# An antibody Fv against the strands and tail of ThiS

The surface covered on the bacterial sulfur carrier protein ThiS consisted of a largely hydrophobic patch of beta strands, a rim of charged side chains, and a C-terminal tail rich in alanine and glycine. All structures and outcomes described here came from model predictions, and none from experiment.

Target sequence: MTVNGDPRDVPADCTVATVVAEAGVAPDERGVAVAVDGDVVPRSRWAATPLNPEARVEVLRATAGG

Starting Fv: VH: EVQLVESGPGLVQPSQSLSITCTVSGFSGKYYFDHWVRQSPGKGLEWLGVILMSEEKFYNAAFISRLSITKDNSKSQVFFKMNSLQPNDTAVYYCDRAGFSNDNDEYWGQGTLVTVSA VL: DVLMTQSPLSLPVSLGDQASISCRSSQTVFFNGSNNNLEWYLQKPGQSPKLLIYKVSNRYYGVPDRFSGSGSGTDFTLKISRVEAEDLGVYYCFQYSTNPFTFGGGTKLEIK

Co-folded model of the target and the binder:
Amino acid sequence: MTVNGDPRDVPADCTVATVVAEAGVAPDERGVAVAVDGDVVPRSRWAATPLNPEARVEVLRATAGG
Amino acid sequence: EVQLVESGPGLVQPSQSLSITCTVSGFSGKYYFDHWVRQSPGKGLEWLGVILMSEEKFYNAAFISRLSITKDNSKSQVFFKMNSLQPNDTAVYYCDRAGFSNDNDEYWGQGTLVTVSA
Amino acid sequence: DVLMTQSPLSLPVSLGDQASISCRSSQTVFFNGSNNNLEWYLQKPGQSPKLLIYKVSNRYYGVPDRFSGSGSGTDFTLKISRVEAEDLGVYYCFQYSTNPFTFGGGTKLEIK
């Protein structure tokens, strides 16, 4: 599994919510988007979206410069 | 070449709604957020809100009761709507795309002046 | 709201001088992970703002190396080592760690 291009060691029953928390996103933090293998996952589905060990995850925060 | 173009009404009567369309061309990035910012002599630059590529919206709390940002990805358009305009809402309104490519690309429109008559 | 206070409001300089612009936030500008969420913009007359510096000290694409940003916490500085005519305009700092995201009031860089 990669998160923003970096190899990550994540728990076995990993969901998008798990990876977002490991990336340091606060529980009520707004302006965060997630994509898995190029597909955007809405916040309402983070806890219900499982990740396989080969998933490519992008965690993106609202910034003016990226 | 990436271009953002705001299209708005120019003149708005008090208490009416404002609608602005931002049309984006030439952008090839995979991930991006679209911000709205306005500029007025009395208040300077004000960040109004952002729509994420997930379509989650994140608004300035002072505007949340009257602001709606939406988009149509098939037309590469972002829509800004604000209700209940007053003369102090007179400003230049900008759309701004922040990309998440290797170079953290960012593009601003030229802005559209909206005047709310007294 | 996080208040971003810039000084000076107007900065007259001669071409070739060093310019220094201060931005102070009313609370810590922090991005979880490493860098403060602070940017600098230049707005030239008749133009939209353009990004100069992101995450305190990183120059945006095409920005000359005479521009440098520094600072942390609540105190941030933009320096221009040798002012050129194309550097004229209004400089804004911007924080994006706390909603609402907020701009400073601006510093006008002008020749003379």

Binder residues carry H: for the heavy chain or L: for the light chain, and target residues have no prefix. Numbering is sequential along each chain and follows no antibody scheme.

At the start, the heavy chain covered the strands around Ala33 and Leu60, while the light chain met Arg61, Thr63 and Ala64. Each round applied replacements to the incumbent, the best design so far, and was judged against it. Replacements were carried forward only when a variant became the incumbent.

## The tail and the loops around it

Round 1 changed H:Phe58, L:Asn32 and L:Tyr96, each to Gln. H:Phe58 had rested against Arg30 and Gly31, L:Asn32 had grazed Gly24, and L:Tyr96 had leaned on Thr63. The set was predicted to weaken binding. No reliable pose emerged, so lost aromatic packing was only a possible cause.

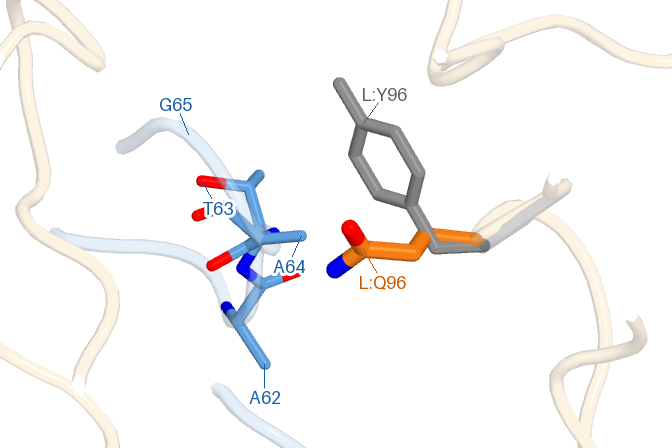
L:Tyr96 to Gln is overlaid on the earlier pose near Thr63 and Ala64, with the old side chain gray, the new one orange and target residues blue. In every panel, a dashed line is a polar contact in that particular model; only those that persist from model to model count as bonds in the text.

In round 2, L:Glu39 went to Leu and L:Phe94 to Met. Both had met Ala64, the glutamate only lightly. Predicted binding was weaker, and the variant could not be placed with confidence. A tail with small side chains exposes its backbone, so removing a nearby polar group may have been costly.

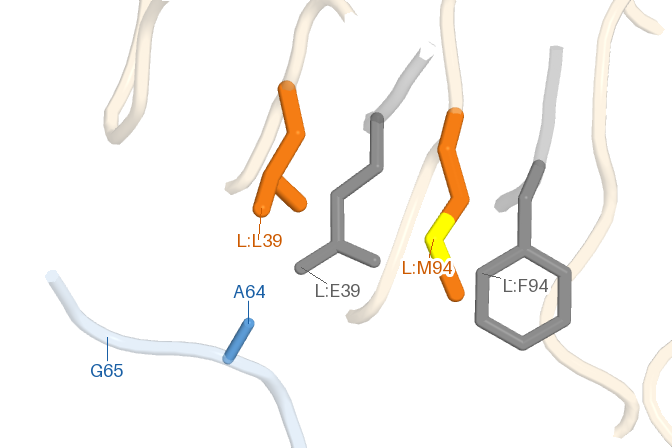
L:Glu39 to Leu and L:Phe94 to Met are shown with Ala64 and Gly65.

Round 3 took L:Tyr96 to Val and L:Phe101 to Ile, exchanging rings that had lain against Thr63 and brushed Ala62, respectively. This pair was predicted to impair binding. The pose was too uncertain to show why, or which replacement mattered.

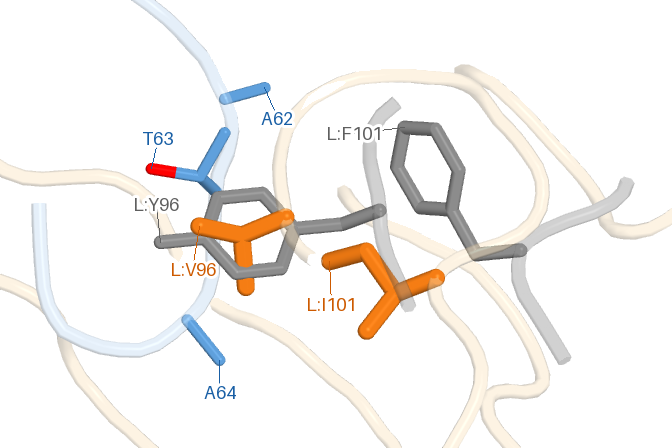
L:Tyr96 to Val and L:Phe101 to Ile appear beside Ala62, Thr63 and Ala64.

## The strand face and its edges

Round 4 changed H:Phe100 to Thr and L:Asn32 to Thr. The phenylalanine had contacted Leu60 and Gly66, while the asparagine had just reached Gly24. Predicted binding weakened, with no dependable pose. A short threonine plausibly covered Leu60 less well than a ring.

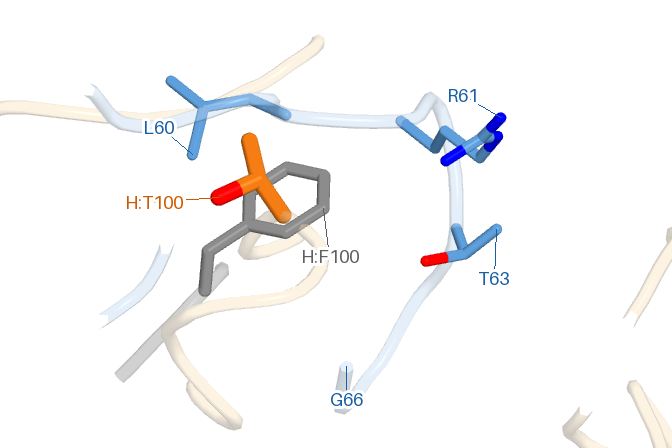
H:Phe100 to Thr is drawn with Leu60, Arg61, Thr63 and Gly66.

Round 5 combined H:Met53 to Pro, H:Phe100 to His and L:Gly33 to Lys. The methionine had spanned Ala33, Val40 and Leu60, the phenylalanine had met Leu60 and Gly66, and the glycine had made no lasting contact. The combination was predicted to strengthen binding and became the incumbent.

H:Pro53 kept Ala33, H:His100 kept Leu60, and L:Lys33 found no steady partner. H:Phe33 and H:Leu52 lost Ala33, but H:Tyr31 gained packing on Val40 and a hydrogen bond to Glu58, and H:His35 bonded to the Ala64 backbone. The benefit may have come from this resettling of the interface.

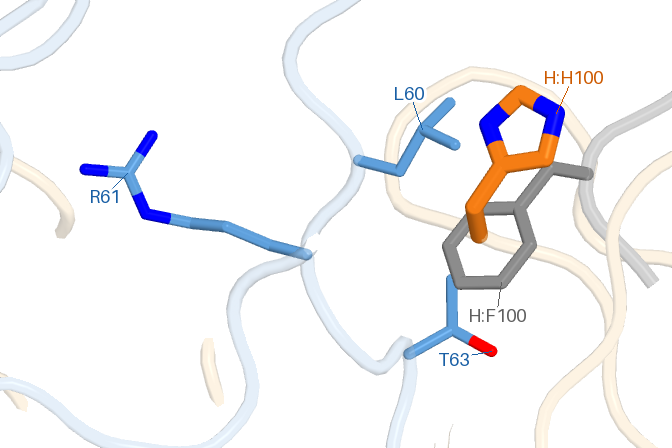
H:Phe100 to His is shown near Leu60, Arg61 and Thr63, with the old binder laid onto the new pose.

Round 6 brought H:Tyr31 to Phe, H:Pro53 to Tyr and H:Asn102 to Tyr. H:Tyr31 had lain across Ala35, Val40, Glu58 and Leu60, hydrogen bonding to Glu58. The proline had sat on Ala33, and the asparagine had skimmed Asn4. Predicted binding was far weaker, and no trustworthy pose was found. Phenylalanine lacks the hydroxyl suited to Glu58, and H:Tyr53 may have crowded the strands.

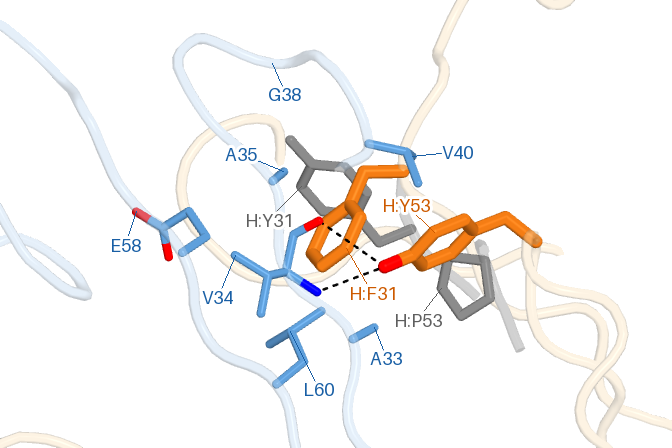
H:Tyr31 to Phe and H:Pro53 to Tyr appear with Ala33, Ala35, Val40, Glu58 and Leu60.

In round 7, H:Phe33 went to Glu, H:Glu56 to Trp and H:Asn102 to Leu. H:Phe33 had covered Leu60, Arg61 and Ala62, H:Glu56 had formed salt bridges with Arg30 and Arg43, and H:Asn102 had grazed Asn4. These replacements were predicted to impair binding severely. The pose was unresolved, but placing a charge on hydrophobic surface and removing one beside the arginines were both likely penalties.

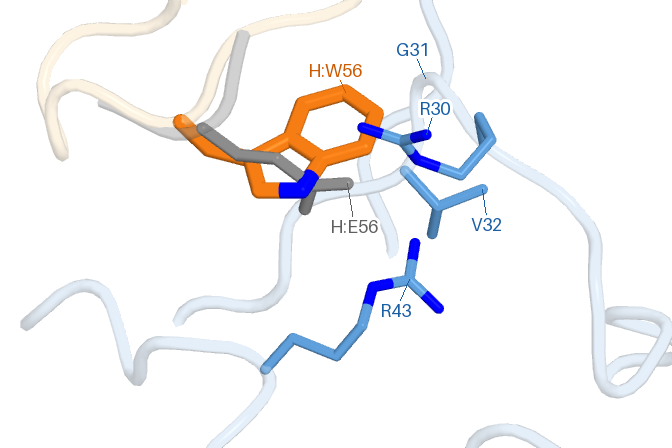
H:Glu56 to Trp is overlaid on the earlier pose near Arg30 and Arg43.

Round 8 changed H:Tyr31 to Val and H:Ser54 to Phe. The tyrosine had covered the strand face and bonded to Glu58, whereas the serine had only brushed Ala33 and Val40. Predicted binding became much weaker, without a reliable pose. Valine offers neither tyrosine's reach nor its hydroxyl, and the added phenylalanine may have lacked room.

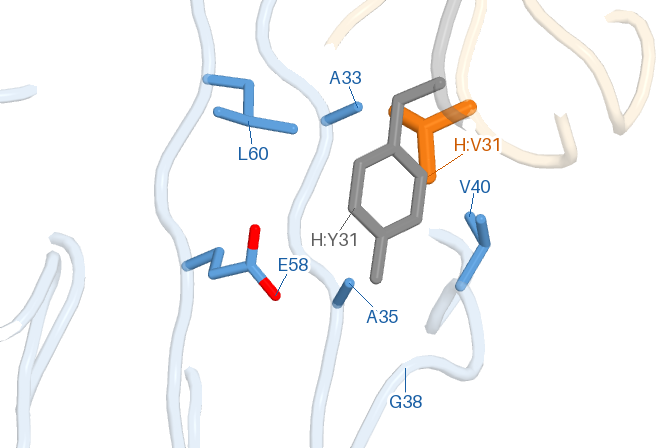
H:Tyr31 to Val is drawn with Ala35, Val40, Glu58 and Leu60.

Round 9 took H:Lys30 to His, H:His35 to Phe and H:Asn102 to Asp. The lysine had touched Gly38, close to the like charge of Arg56. H:His35 had packed against Ala64 and Gly65 and bonded to their backbone, and the asparagine had skimmed Asn4. The set was predicted to weaken binding.

H:His30 only grazed Gly38, and H:Asp102 had no steady contact. H:Phe35 met Ala62, Gly65 and Gly66 without hydrogen bonding. H:Phe58 gained Gly31 and L:Phe31 gained Glu29, but H:Glu56 lost its bridge to Arg30. The new packing apparently did not repay the lost polar interactions.

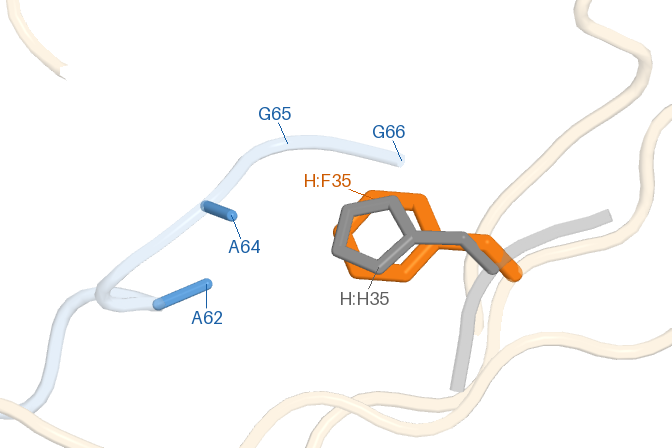
H:His35 to Phe is shown with Ala62, Ala64, Gly65 and Gly66.

## The rim at Arg30 and Arg43

Round 10 combined H:Glu56 to Lys, H:Phe58 to Trp and H:His100 to Ser. The glutamate had paired with Arg30 and Arg43, the phenylalanine had rested on Arg30, and the histidine on Leu60. Binding was predicted to be far weaker. With no dependable pose, repulsion between lysine and the arginines was a reasonable guess, as was poorer cover for Leu60.

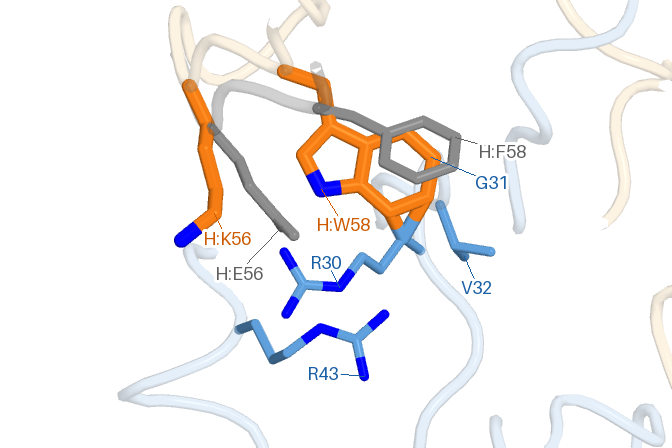
H:Phe58 to Trp and H:Glu56 to Lys appear with Arg30, Gly31, Val32 and Arg43.

In round 11, H:Pro53 went to Tyr, H:Glu56 to Leu and L:Phe31 to Met. The proline had contacted Ala33 and the glutamate the rim arginines, while L:Phe31 had no stable contact in the incumbent. The replacements were predicted to weaken binding greatly, and the pose was uncertain. Lost charge pairing and the bulk of H:Tyr53 were again suspects.

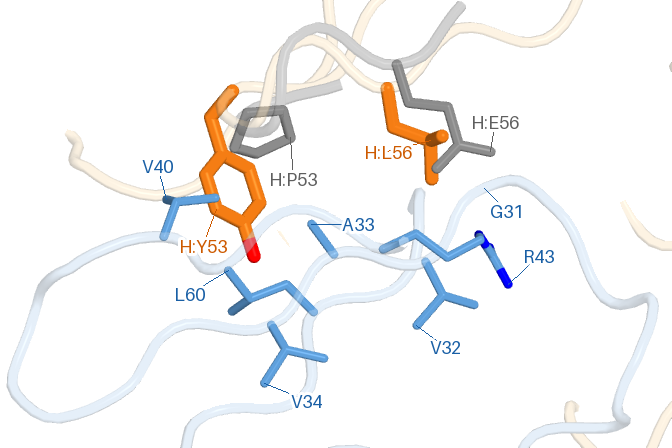
H:Glu56 to Leu and H:Pro53 to Tyr are overlaid on the earlier pose near Ala33, Val40 and Arg43.

Round 12 changed H:Lys30 to Asn, H:Leu52 to Asp and H:Phe58 to Asp. The lysine had met Gly38, the leucine Gly31 and Val32, and the phenylalanine Arg30. Predicted binding was weaker.

H:Asn30 lost steady contact, H:Asp52 only brushed Val32 and Ala33, and H:Asp58 stayed on Arg30. H:Pro53 gained Val40 and H:Ser54 gained Pro42, while H:Phe33 traded Leu60 for Gly31 and H:His35 stopped packing against Ala64. Aspartate probably suited the leucine's nonpolar site poorly, despite the arginines nearby.

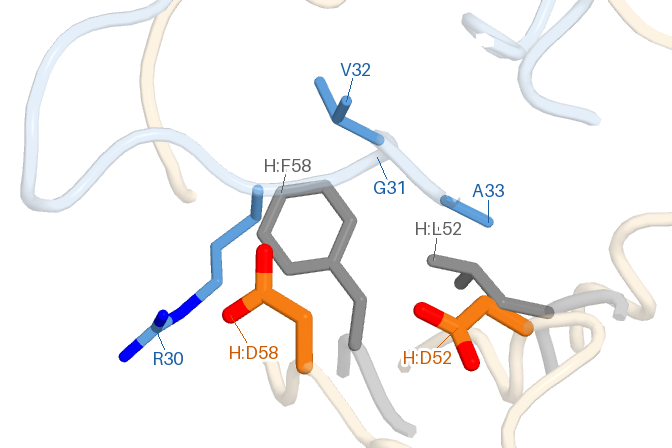
H:Leu52 to Asp and H:Phe58 to Asp are drawn with Arg30, Gly31, Val32 and Ala33.

Round 13 took H:Phe58 to Leu and L:Tyr96 to Gly, removing rings that had lain against Arg30 and Thr63, respectively. The pair was predicted to improve binding and was carried forward.

H:Leu58 touched Arg30 and Gly31 lightly, and L:Gly96 made no lasting contact. H:His35 lost its packing on Ala64, but H:Lys30 bonded to the Gly38 backbone and was no longer close to Arg56. Less bulk may have allowed a better seating. Evidently neither ring was essential, which cautioned against blaming their loss alone for earlier outcomes.

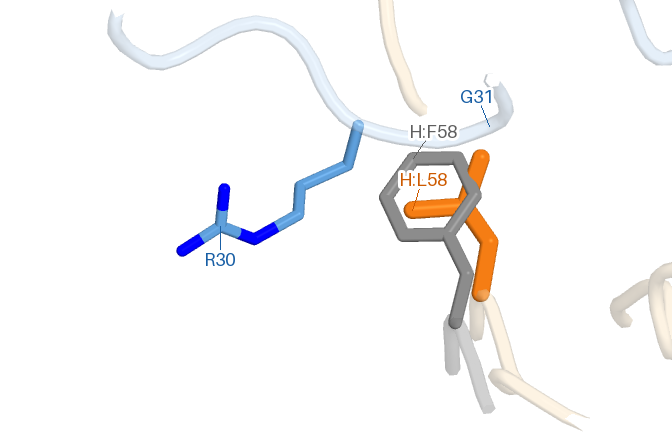
H:Phe58 to Leu is shown beside Arg30 and Gly31.

## The tail and the neighboring rim

In round 14, H:Tyr32 went to His and H:Asn104 to Ile. Neither had held a steady contact in the incumbent. Predicted binding was stronger, and this variant took over. The new residues made no steady contacts either, so the contacts did not explain the gain.

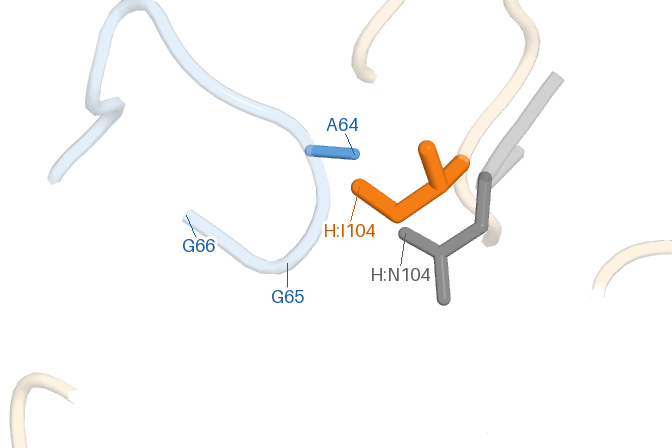
H:Asn104 to Ile appears with Ala64, Gly65 and Gly66.

Round 15 changed H:Leu52 to Val and H:Glu56 to Tyr. The leucine had covered Gly31 and Val32, and the glutamate had formed a salt bridge with Arg30. The pair was predicted to impair binding sharply. H:Val52 reached only Gly31, and H:Tyr56 lay against Arg30 without pairing with its charge. Either loss could have contributed.

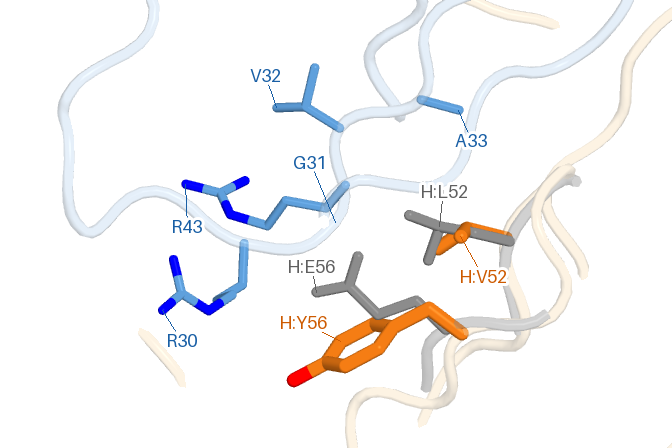
H:Glu56 to Tyr and H:Leu52 to Val are drawn with Arg30, Gly31, Val32 and Arg43.

Round 16 combined H:Ala98 to Val, H:Glu106 to Val and L:Phe101 to Tyr, all at positions then lacking a stable target contact. Together they were predicted to strengthen binding, giving a new incumbent.

H:Val98 settled against Ala62, H:Val106 grazed Ala64, and L:Tyr101 met Thr63. H:Phe33 regained Ala33, while H:His100 and L:Asn37 formed hydrogen bonds to the backbone of Arg61 and Gly65, respectively. A closer fit around the tail was the likely reason, though no replacement was tested alone.

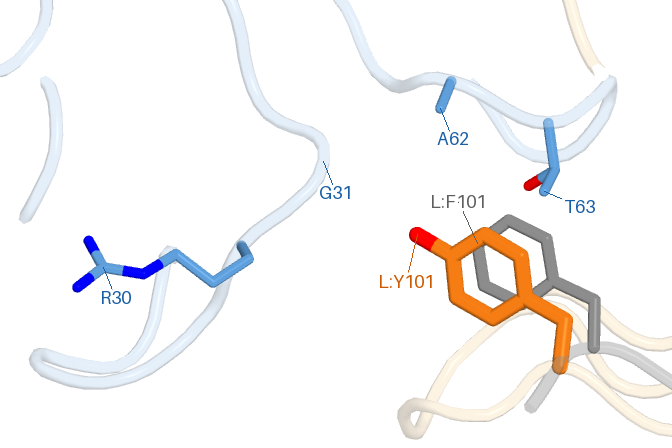
L:Phe101 to Tyr is shown with Arg30, Gly31, Ala62 and Thr63.

Round 17 took H:Leu58 to Asn, L:Asn32 to Gly and L:Asn37 to Leu. H:Leu58 had rested on Arg30, L:Asn32 had brushed Gly24, and L:Asn37 had hydrogen bonded to Thr63 and the Gly65 backbone. Predicted binding was about the same, and the incumbent stayed.

H:Asn58 kept Arg30, L:Gly32 skimmed Ala23 and Gly24, and L:Leu37 packed against Arg61. H:Tyr31 gained a bond to the Gly38 backbone, while H:Leu52 lost Gly31 and L:Lys55 lost its bond to the Gly65 backbone. Gains and losses seemed to cancel.

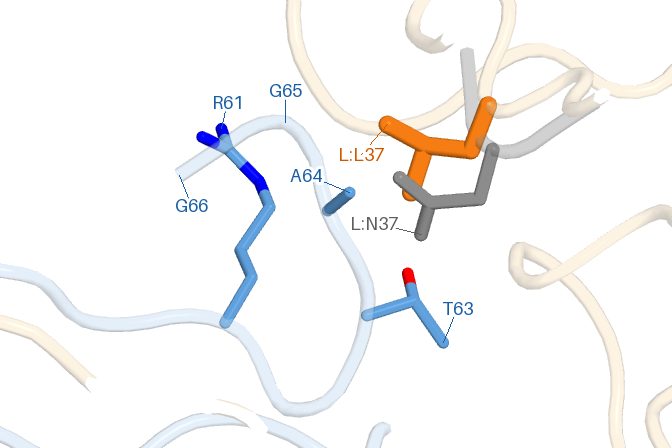
L:Asn37 to Leu appears with Arg61, Thr63 and Gly65.

## The whole interface

The best design was that of round 16, which also carried the replacements of rounds 5, 13 and 14. Its predicted binding was far stronger than that of the starting Fv, and its interface was modelled with confidence.

Final Fv: VH: EVQLVESGPGLVQPSQSLSITCTVSGFSGKYHFDHWVRQSPGKGLEWLGVILPSEEKLYNAAFISRLSITKDNSKSQVFFKMNSLQPNDTAVYYCDRVGHSNDIDVYWGQGTLVTVSA VL: DVLMTQSPLSLPVSLGDQASISCRSSQTVFFNKSNNNLEWYLQKPGQSPKLLIYKVSNRYYGVPDRFSGSGSGTDFTLKISRVEAEDLGVYYCFQGSTNPYTFGGGTKLEIK

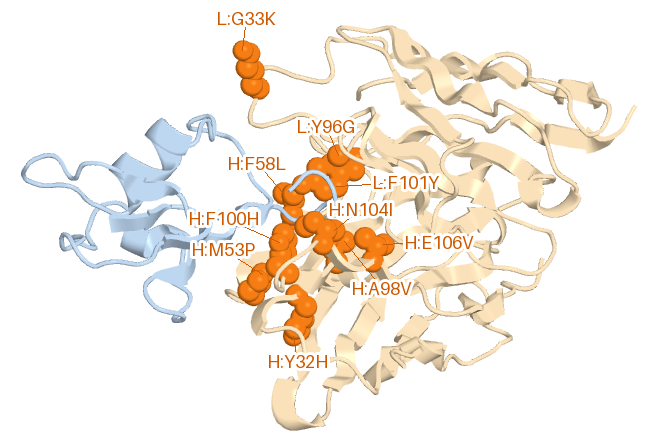
The final complex shows the target in pale blue and the binder in pale orange, with side chains that differ from the start as orange spheres.

Because replacements always came in groups, the preferences of single positions remained inferences. On the strand face, the predictions favored rings around Leu60: H:Tyr31 with its bond to Glu58, H:Phe33, and H:His100 with its bond to the Arg61 backbone. Beside them, they favored compact H:Pro53 over Ala33 and Val40, and hydrophobic H:Leu52 over Gly31 and Val32.

Along the tail, they favored close packing combined with polar partners for the backbone. H:Val98 met Ala62, L:Phe94 and L:Tyr101 met Thr63, and H:Ile104 and L:Tyr54 met Ala64. H:His35, L:Asn37, L:Glu39 and L:Lys55 supplied hydrogen bonds, although L:Asn37 could be exchanged in one combination with little predicted effect.

At the rim, they favored keeping the acidic H:Glu56. Every variant that replaced it had far weaker predicted binding, although its salt bridges were not among the final design's contacts. Neither H:58 nor L:96 needed a ring. The predictions argued against combinations that removed that acid, replaced H:Tyr31 or H:His35, put a bulky ring at H:53 or H:54, placed a negative charge at H:33 or H:52, or shrank H:100 to a small polar side chain.